Designing a minibinder against a betaproteobacterial copper-binding protein

This site on a copper-binding protein from Betaproteobacteria mixes oily methionines with charged side chains and exposed strand backbone. A binder has to cover the nonpolar surface without leaving polar groups buried and unpaired.

Target sequence: MKMHNILFLFLSTTLALSPASYAQEKVEEMSKGEIRKIDKATKKITIKHGEIKNLDMPGMTMVFQVKDPAMLDSVKPGDKVKFSAERSGGAIVVTDIQPDKQ

Starting binder, 82 residues: DEFYEHVSFSRLARLVLEYHDGDVIMDQYMLRHLLMAHRALRREGVDAARRRVRRFVRSLGSPRDARYYRRLGEFIIRRVAQ

Here is the predicted structure of the unmutated complex.
């Protein structure tokens, strides 16, 4: 019984409506940008970015809030980055940010 | 969330970029209010959109910012109403 559905059960456990599916989707849709300004007092970051596909946002320079203020300690103005962003509570929030080094 | 329609947001961002030849810093307070004005234009017409822009502009503490956003808001309204 269990053996004849091993592939299906394996897929079910990997797809289990789990946060992993959402995490993979966000990683694939990371946007590119350059840090222009950091404001730790207001927990905001200004990024000159390319297209943000999940928000249907063209390339521009925008001031973002950050989900985790610790992100602001890992970057500086001039840095090339990859980042994820989402709409939350009437604001667009950066949810992940990392160096964009080839 | 009615403030965050994909088509309306994308169109608004592109109009703002057109107005500034692509070199603009957009903050989210400005973006939210311009989106509300754009939506008022589509649902209620030009006069409602202009009232929304005027309300936003009055909330600004800088005469320079007020003049700027009044002009930007009018640009957006005229381009969408065409």
């Amino acid at each position: 019984m269990k053996m004849h559905n091993i592939l299906f059960l394996f897929l079910s456990t990997t797809l289990a409506l789990s946060p992993a599916s959402y995490a993979q989707e966000k990683v694939e849709e990371m946007s590119k940008g350059e840090i222009r300004k950091i404001d730790k007092a207001t927990k905001k970051i200004t990024i000159k970015h390319g297209e943000i596909k999940n928000l249907d946002m063209p390339g521009m320079t925008m001031v973002f809030q950050v989900k985790d203020p610790a992100m602001l300690d890992s970057v500086k103005p001039g840095d090339k980055v990859k980042f994820s962003a989402e709409r939350s509570g009437g604001a667009i929030v950066v949810t992940d940010i990392q160096p964009d080094k080839q | 969330d009615e403030f965050y329609e994909h088509v309306s947001f994308s169109r608004l961002a592109r109009l703002v970029l057109e107005y500034h030849d692509g070199d603009v810093i957009m903050d989210q307070y400005m973006l939210r209010h311009l989106l509300m004005a754009h939506r008022a234009l589509r649902r209620e017409g030009v006069d409602a959109a202009r009232r929304r822009v005027r309300r936003f502009v009055r909330s600004l503490g800088s005469p320079r910012d007020a003049r700027y956003y009044r002009r930007l808001g009018e640009f957006i309204i005229r381009r969408v109403a065409q």

All structures and outcomes here are computed, so each verdict is a prediction rather than an assay result.

Initially, the binder's helices 1 and 2 meet target L55 to M60, a binder loop follows target T61 to V63, and helix 3 reaches target G90 to I92. Each variant edits the current lead, meaning the best binder so far.

1. The edits are I25->N, M26->W and Q28->Y. In the loop, I25 touches target T61, while M26 lies against target M60 and M62. On helix 3, Q28 hydrogen-bonds to the backbone of target V63 and I92. The result is a predicted looser binder than the current lead. No reliable pose emerges, so the responsible edit is unclear.

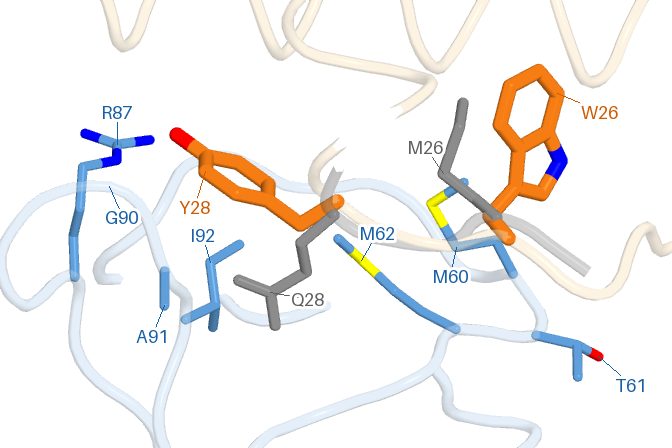
Q28->Y and M26->W near target M60, M62 and I92, with old side chains gray, new ones orange and target residues blue. The close-ups each come from a single predicted structure, whose polar contacts are dashed; a bond that most other predictions lack is treated as absent in the text.

2. I25->V shortens the loop residue resting on target T61. This variant is predicted to be about as good a binder as the current lead, and is not kept. Valine still touches T61, suggesting that isoleucine's extra carbon is dispensable.

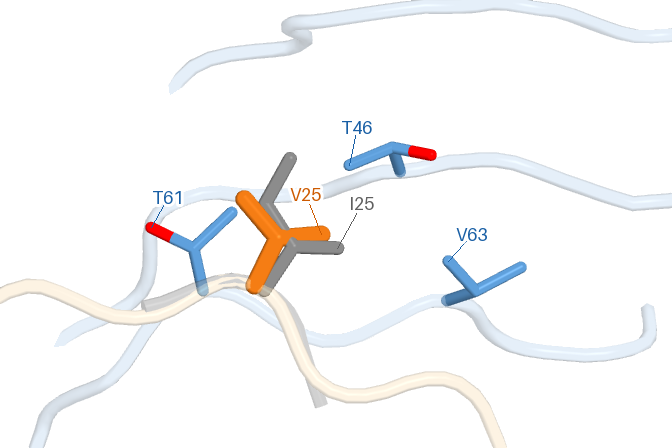
I25->V beside target T46, T61 and V63.

3. F3->R, F9->V and D27->S come together. F3 on helix 1 has no steady partner, F9 on helix 2 touches target M57 and I92, and loop residue D27 touches target V63. Predicted affinity improves, and this becomes the current lead. V9 meets target R87, S27 only grazes V63, and R3 stays unengaged. A smaller residue 9 may let helix 2 settle better, but no edit is isolated.

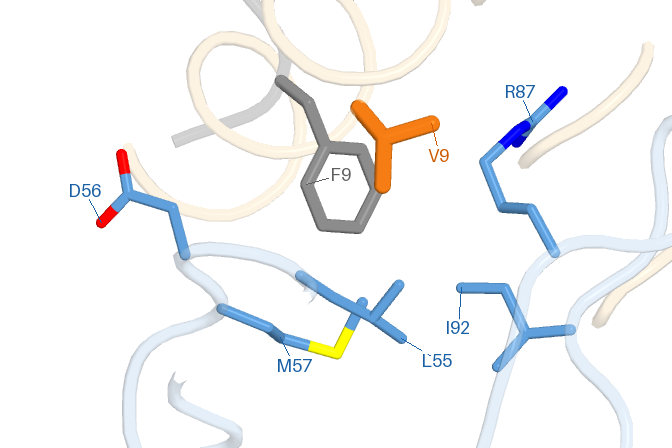
F9->V near target M57, R87 and I92.

4. L17->A trims a helix 2 leucine that covers target P58 and M60. Computationally, this binder compares very unfavorably with the current lead. It has no dependable placement, probably because alanine cannot reach that nonpolar patch.

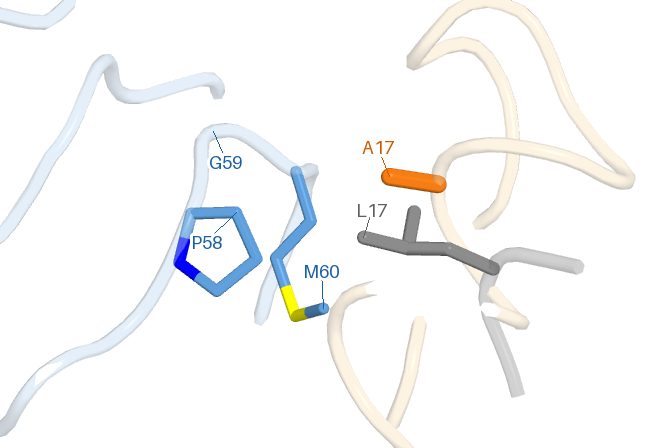
L17->A facing target P58, G59 and M60.

5. I25->V, S27->D and Y29->L alter the loop and helix 3. I25 touches target T61, S27 grazes target V63, and Y29 has no lasting contact. The edits push predicted binding upward, and all carry forward. V25 retains T61, the restored D27 rests against V63, and L29 finds no partner. Since I25->V was neutral earlier, the other two edits are likelier contributors.

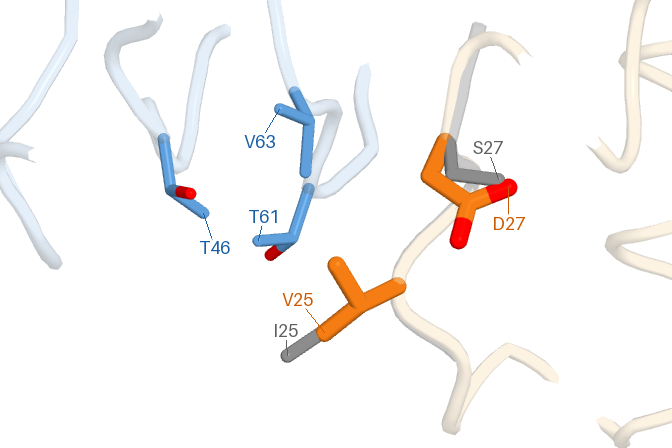
I25->V and S27->D along target T61 and V63.

6. E5->Q and H6->W on helix 1 join V25->W. E5 hydrogen-bonds through its backbone to target R87, H6 touches target L55, and V25 touches target T61. The resulting binder is predicted to be far looser than the current lead. Its position is unresolved, and two bulky tryptophans may be hard to accommodate.

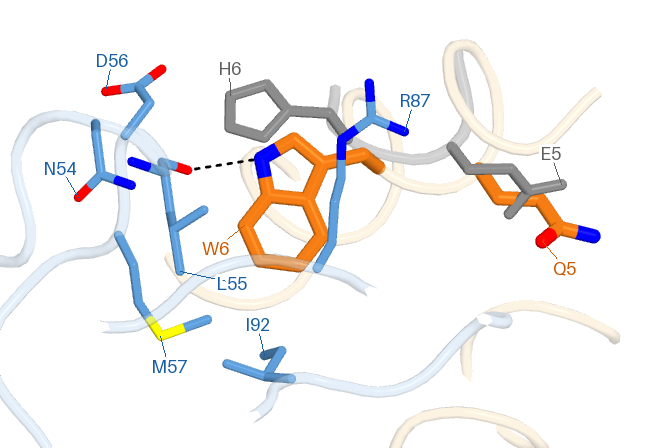
H6->W and E5->Q near target L55, D56 and R87.

7. E5->D, V9->I and V24->P change two residues contacting target R87 and a loop valine that brushes target T61. This variant is expected to be a much worse binder than the current lead. No trustworthy pose appears. Proline might distort the loop, though either accompanying edit could contribute.

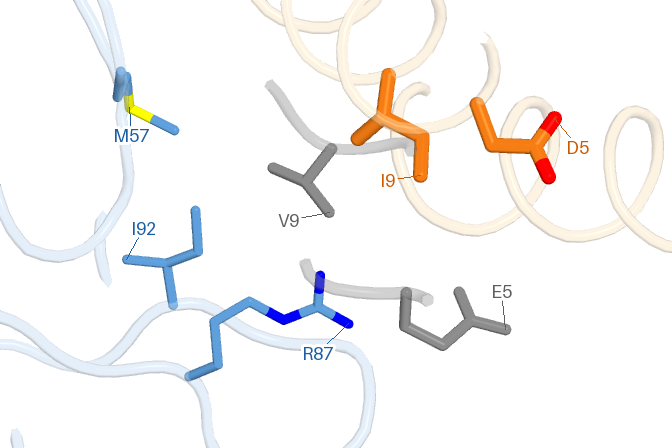
V9->I and E5->D, overlaid on the earlier pose, near target M57, R87 and I92.

8. H6->R, V9->Y and R32->Q replace residues touching target L55, R87 and, faintly, G90, respectively. Predicted affinity diminishes sharply. Each new side chain touches more: R6 adds target D56, Y9 adds target M57 and I92, and Q32 settles on G90. However, binder S10 loses a hydrogen bond to D56 and binder D27 leaves target V63, so the added bulk may displace useful interactions.

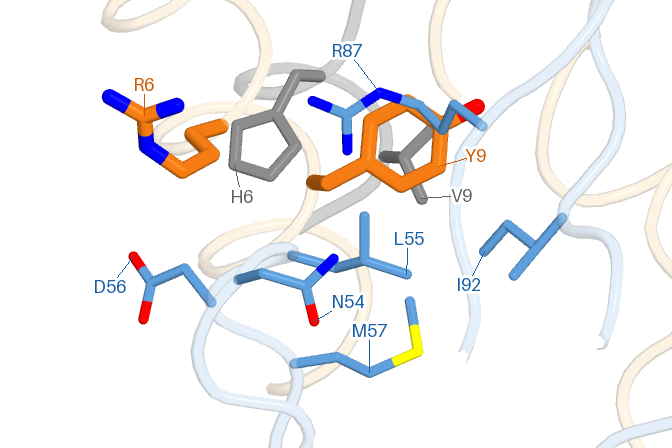
V9->Y and H6->R near target L55, D56, M57 and R87.

9. G22->D gives a charged side chain to a loop glycine with no steady target contact. In the model, this binder compares very poorly with the current lead. D22 skims target K48 and T61, and binder S10 loses a hydrogen bond to target D56. The loop may need a backbone shape that glycine adopts more easily.

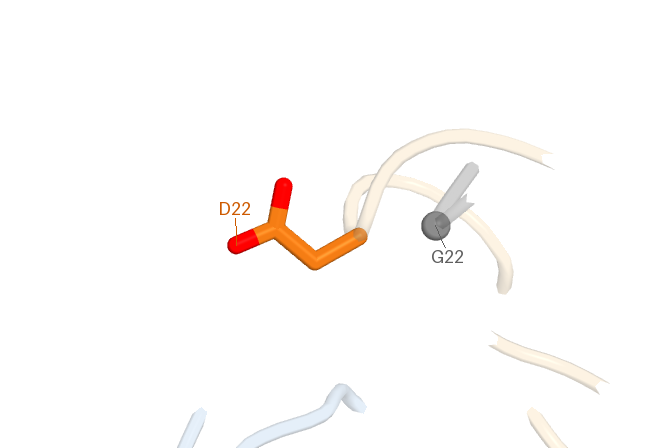
G22->D, with no target residue close enough to draw.

10. E5->Y, V9->F and V24->Q revisit the two contacts with target R87 and the glancing one with target T61. Together they push predicted binding far downward, leaving no credible pose. The aromatic at position 9 is a suspect, consistent with variants 3 and 8, but is never tested alone.

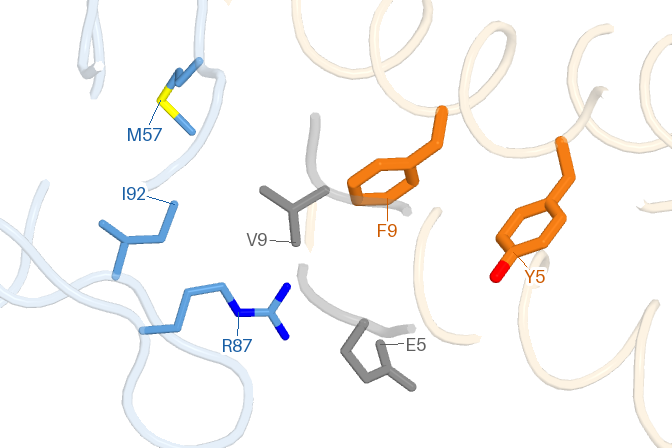
E5->Y and V9->F, overlaid on the earlier pose, near target M57, R87 and I92.

11. D27->L makes the loop residue against target V63 nonpolar. The result is a predicted binder far looser than the current lead, with no settled placement. Although leucine would seem to suit a valine neighbor, aspartate may stabilize the start of helix 3.

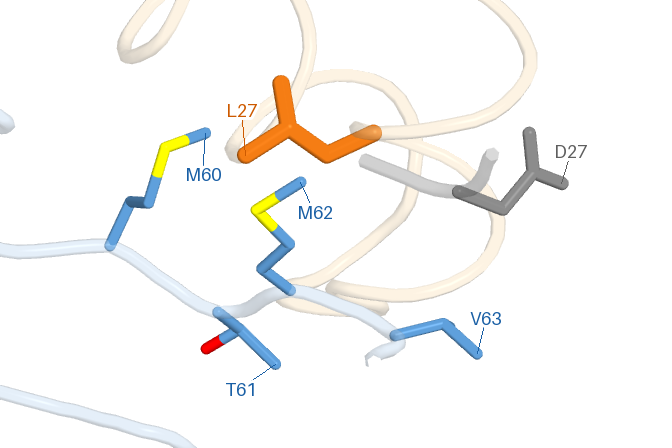
D27->L, overlaid on the earlier pose, beside target M62 and V63.

12. Q28->Y alone replaces the glutamine that touches target A91 and bonds to the backbone of target V63 and I92. This variant is modelled as a far worse binder than the current lead. Its pose is uncertain. A rigid ring probably cannot fit where the slender amide reaches the backbone.

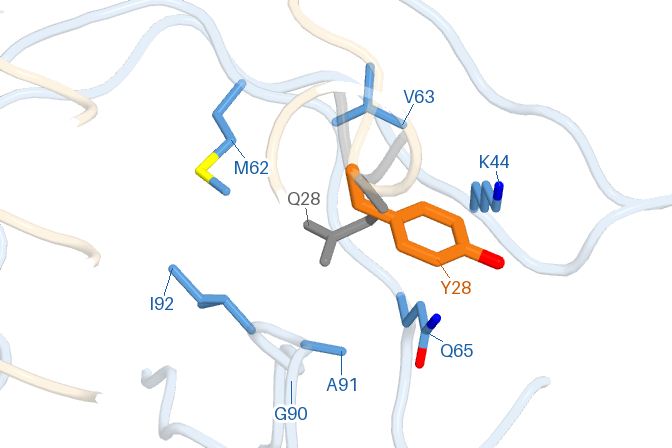
Q28->Y, overlaid on the earlier pose, near target V63, A91 and I92.

13. H33->A shrinks a helix 3 residue without a steady target partner. Predicted affinity improves greatly, making this the current lead. A33 has no partner either, but binder V9 and S10 gain hydrogen bonds from their backbones to target D56. An earlier S10 bond to the D56 backbone goes, as do binder R14's salt bridge to D56 and binder L17's contact with target P58. The effect appears indirect: alanine may stabilize the helix or adjust the fold.

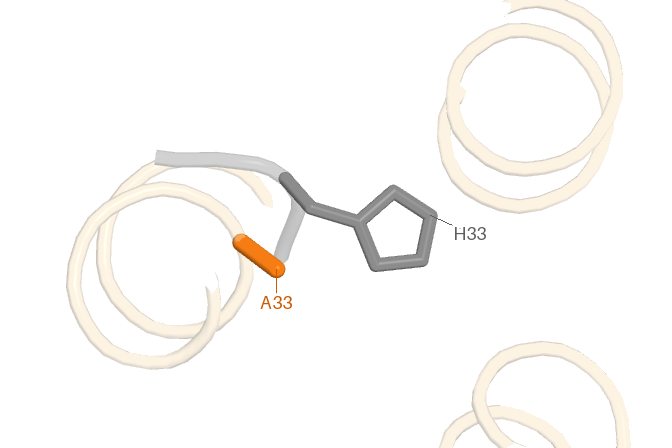
H33->A, with no target residue near enough to show.

14. S10->Y enlarges the helix 2 serine whose side chain and backbone both bond to target D56. Computationally, it binds comparably to the current lead, which stays. Y10 keeps the backbone bonds, loses the side-chain bond, and spreads onto target E51, M57 and P58. The added surface may offset the lost bond.

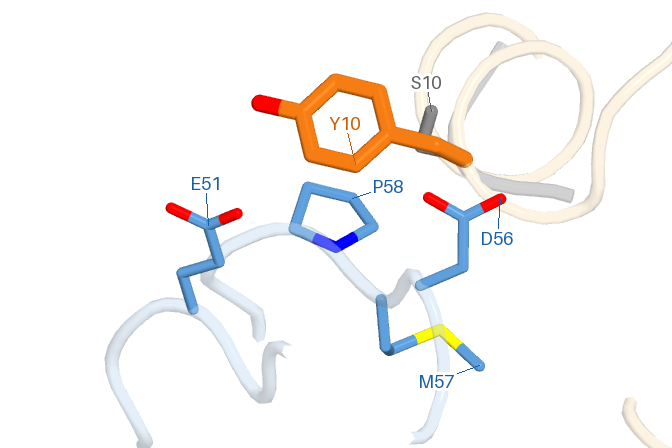
S10->Y beside target E51, D56, M57 and P58.

15. M26->E changes the loop methionine that lies on target M60 and M62 and pairs its backbone with target T61 and V63. The edit drives predicted binding steeply downward. No convincing complex forms, plausibly because burying a carboxylate against methionines is costly.

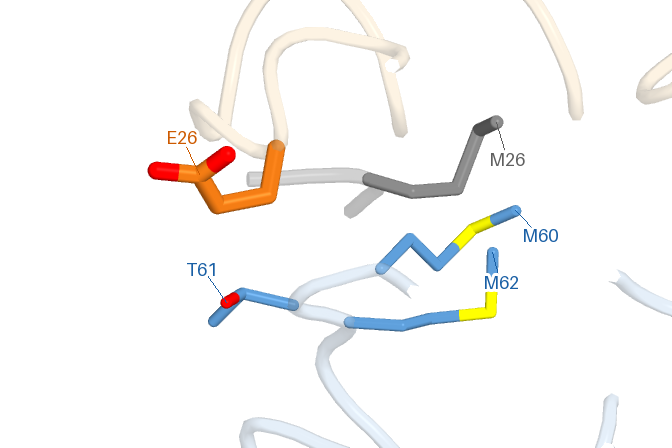
M26->E facing target M60, T61 and M62.

16. L17->S, Q28->R and L35->I come together. In the current lead, L17 touches target M60, Q28 now bonds to target Q65, and L35 on helix 3 touches target R87. The resulting binder is predicted to be much looser. S17 loses contact, R28 trades Q65 for target A91, and I35 keeps R87. Uncovering M60 is a plausible cause, echoing variant 4, though R28 may share the blame.

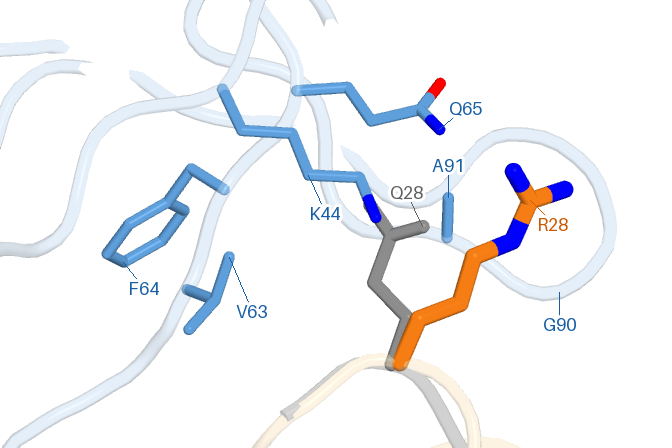
Q28->R near target K44, Q65 and A91.

17. V9->A, A13->L and R14->M remodel helix 2, where V9 engages target D56 and the others touch target P58. This variant is predicted to be a far poorer binder than the current lead. L13 and M14 keep P58, and L13 adds target M60, but A9 disengages and binder S10 loses its backbone bonds to D56. The larger residue 13 may lever the helix away.

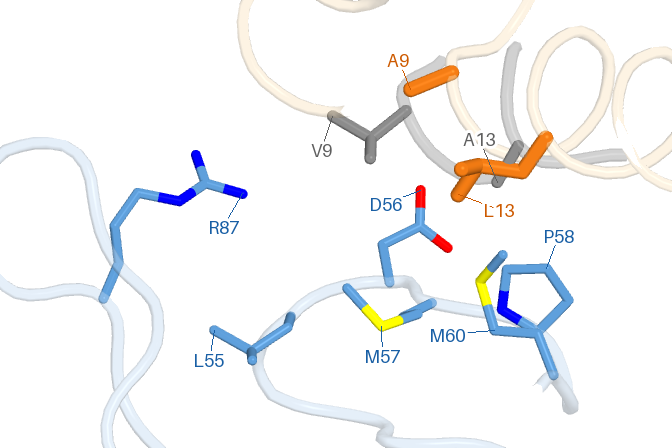
A13->L and V9->A near target D56, P58 and M60.

18. M26->I, Q28->P and R43->H change the residue on target M60 and M62, the partner of target Q65, and a helix 3 residue without steady contact. Predicted affinity diminishes relative to the current lead. I26 preserves methionine's contacts and backbone pairing, P28 moves to target K44 and V63, and H43 stays unengaged. Losing the Q65 bond may explain the decline.

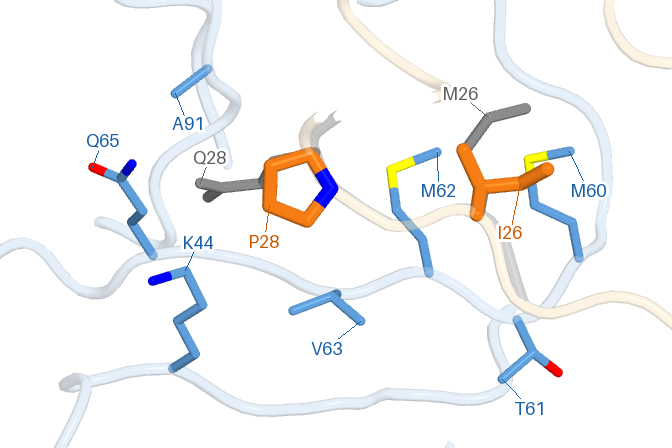
M26->I and Q28->P near target M60, M62, V63 and Q65.

19. M26->W, Q28->L and L35->W replace the partners of target M60 and M62, Q65, and R87, respectively. Computationally, this binder compares very unfavorably with the current lead. It cannot be placed reliably, and both crowding and loss of the amide are plausible causes.

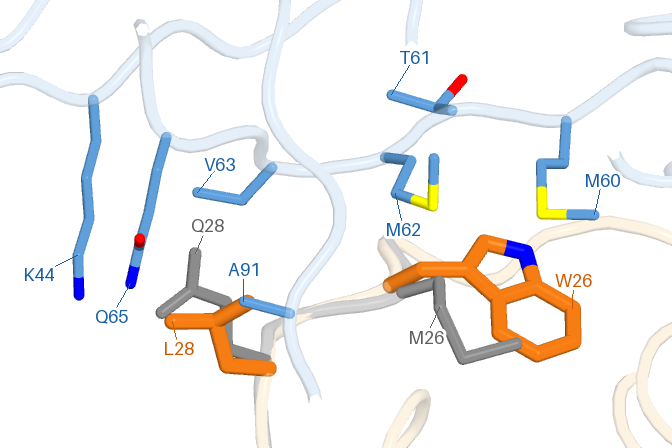
M26->W and Q28->L near target M60, M62 and Q65.

The best design is variant 13, which carries F3->R, F9->V, I25->V, Y29->L and H33->A. It has a confidently modelled interface and is predicted to bind far better than the start.

Final sequence: DERYEHVSVSRLARLVLEYHDGDVVMDQLMLRALLMAHRALRREGVDAARRRVRRFVRSLGSPRDARYYRRLGEFIIRRVAQ

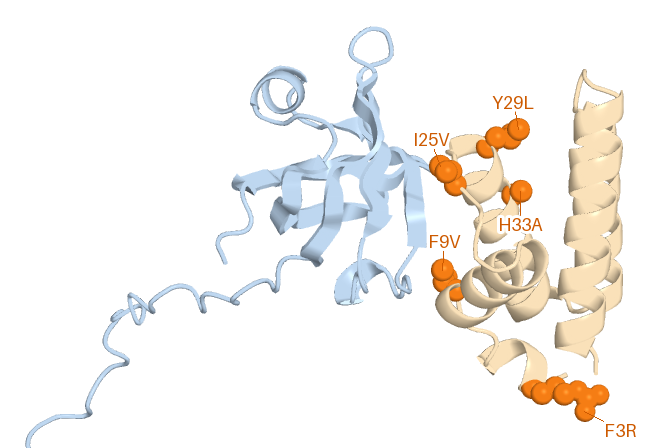
The final complex, with the target pale blue, the binder pale orange and side chains that differ from the start as orange spheres.

The predictions favor backbone hydrogen bonds supported by moderately sized nonpolar side chains. Binder positions 9 and 10 hold target D56, with compact valine at 9 and either serine or tyrosine at 10. Binder A13 and R14 cover target P58, and position 17 appears to need leucine's reach toward target M60. In the loop, valine or isoleucine suits position 25, while M26 pairs with the target strand and lies against its methionines. On helix 3, glutamine is favored at 28 for hydrogen bonding, L31 rests on target A91 and I92, and L35 meets target R87.

Residues without steady contact in the final complex matter too: the models favor binder G22, D27 and A33. They disfavor a negative charge at 26, a short side chain at 17, leucine at 27 and tyrosine at 28. Added bulk at 9 or 13 also looks risky, although that evidence comes only from combined edits. Touching more of this target does not by itself improve predicted binding, particularly when hydrogen bonds to target D56 are lost.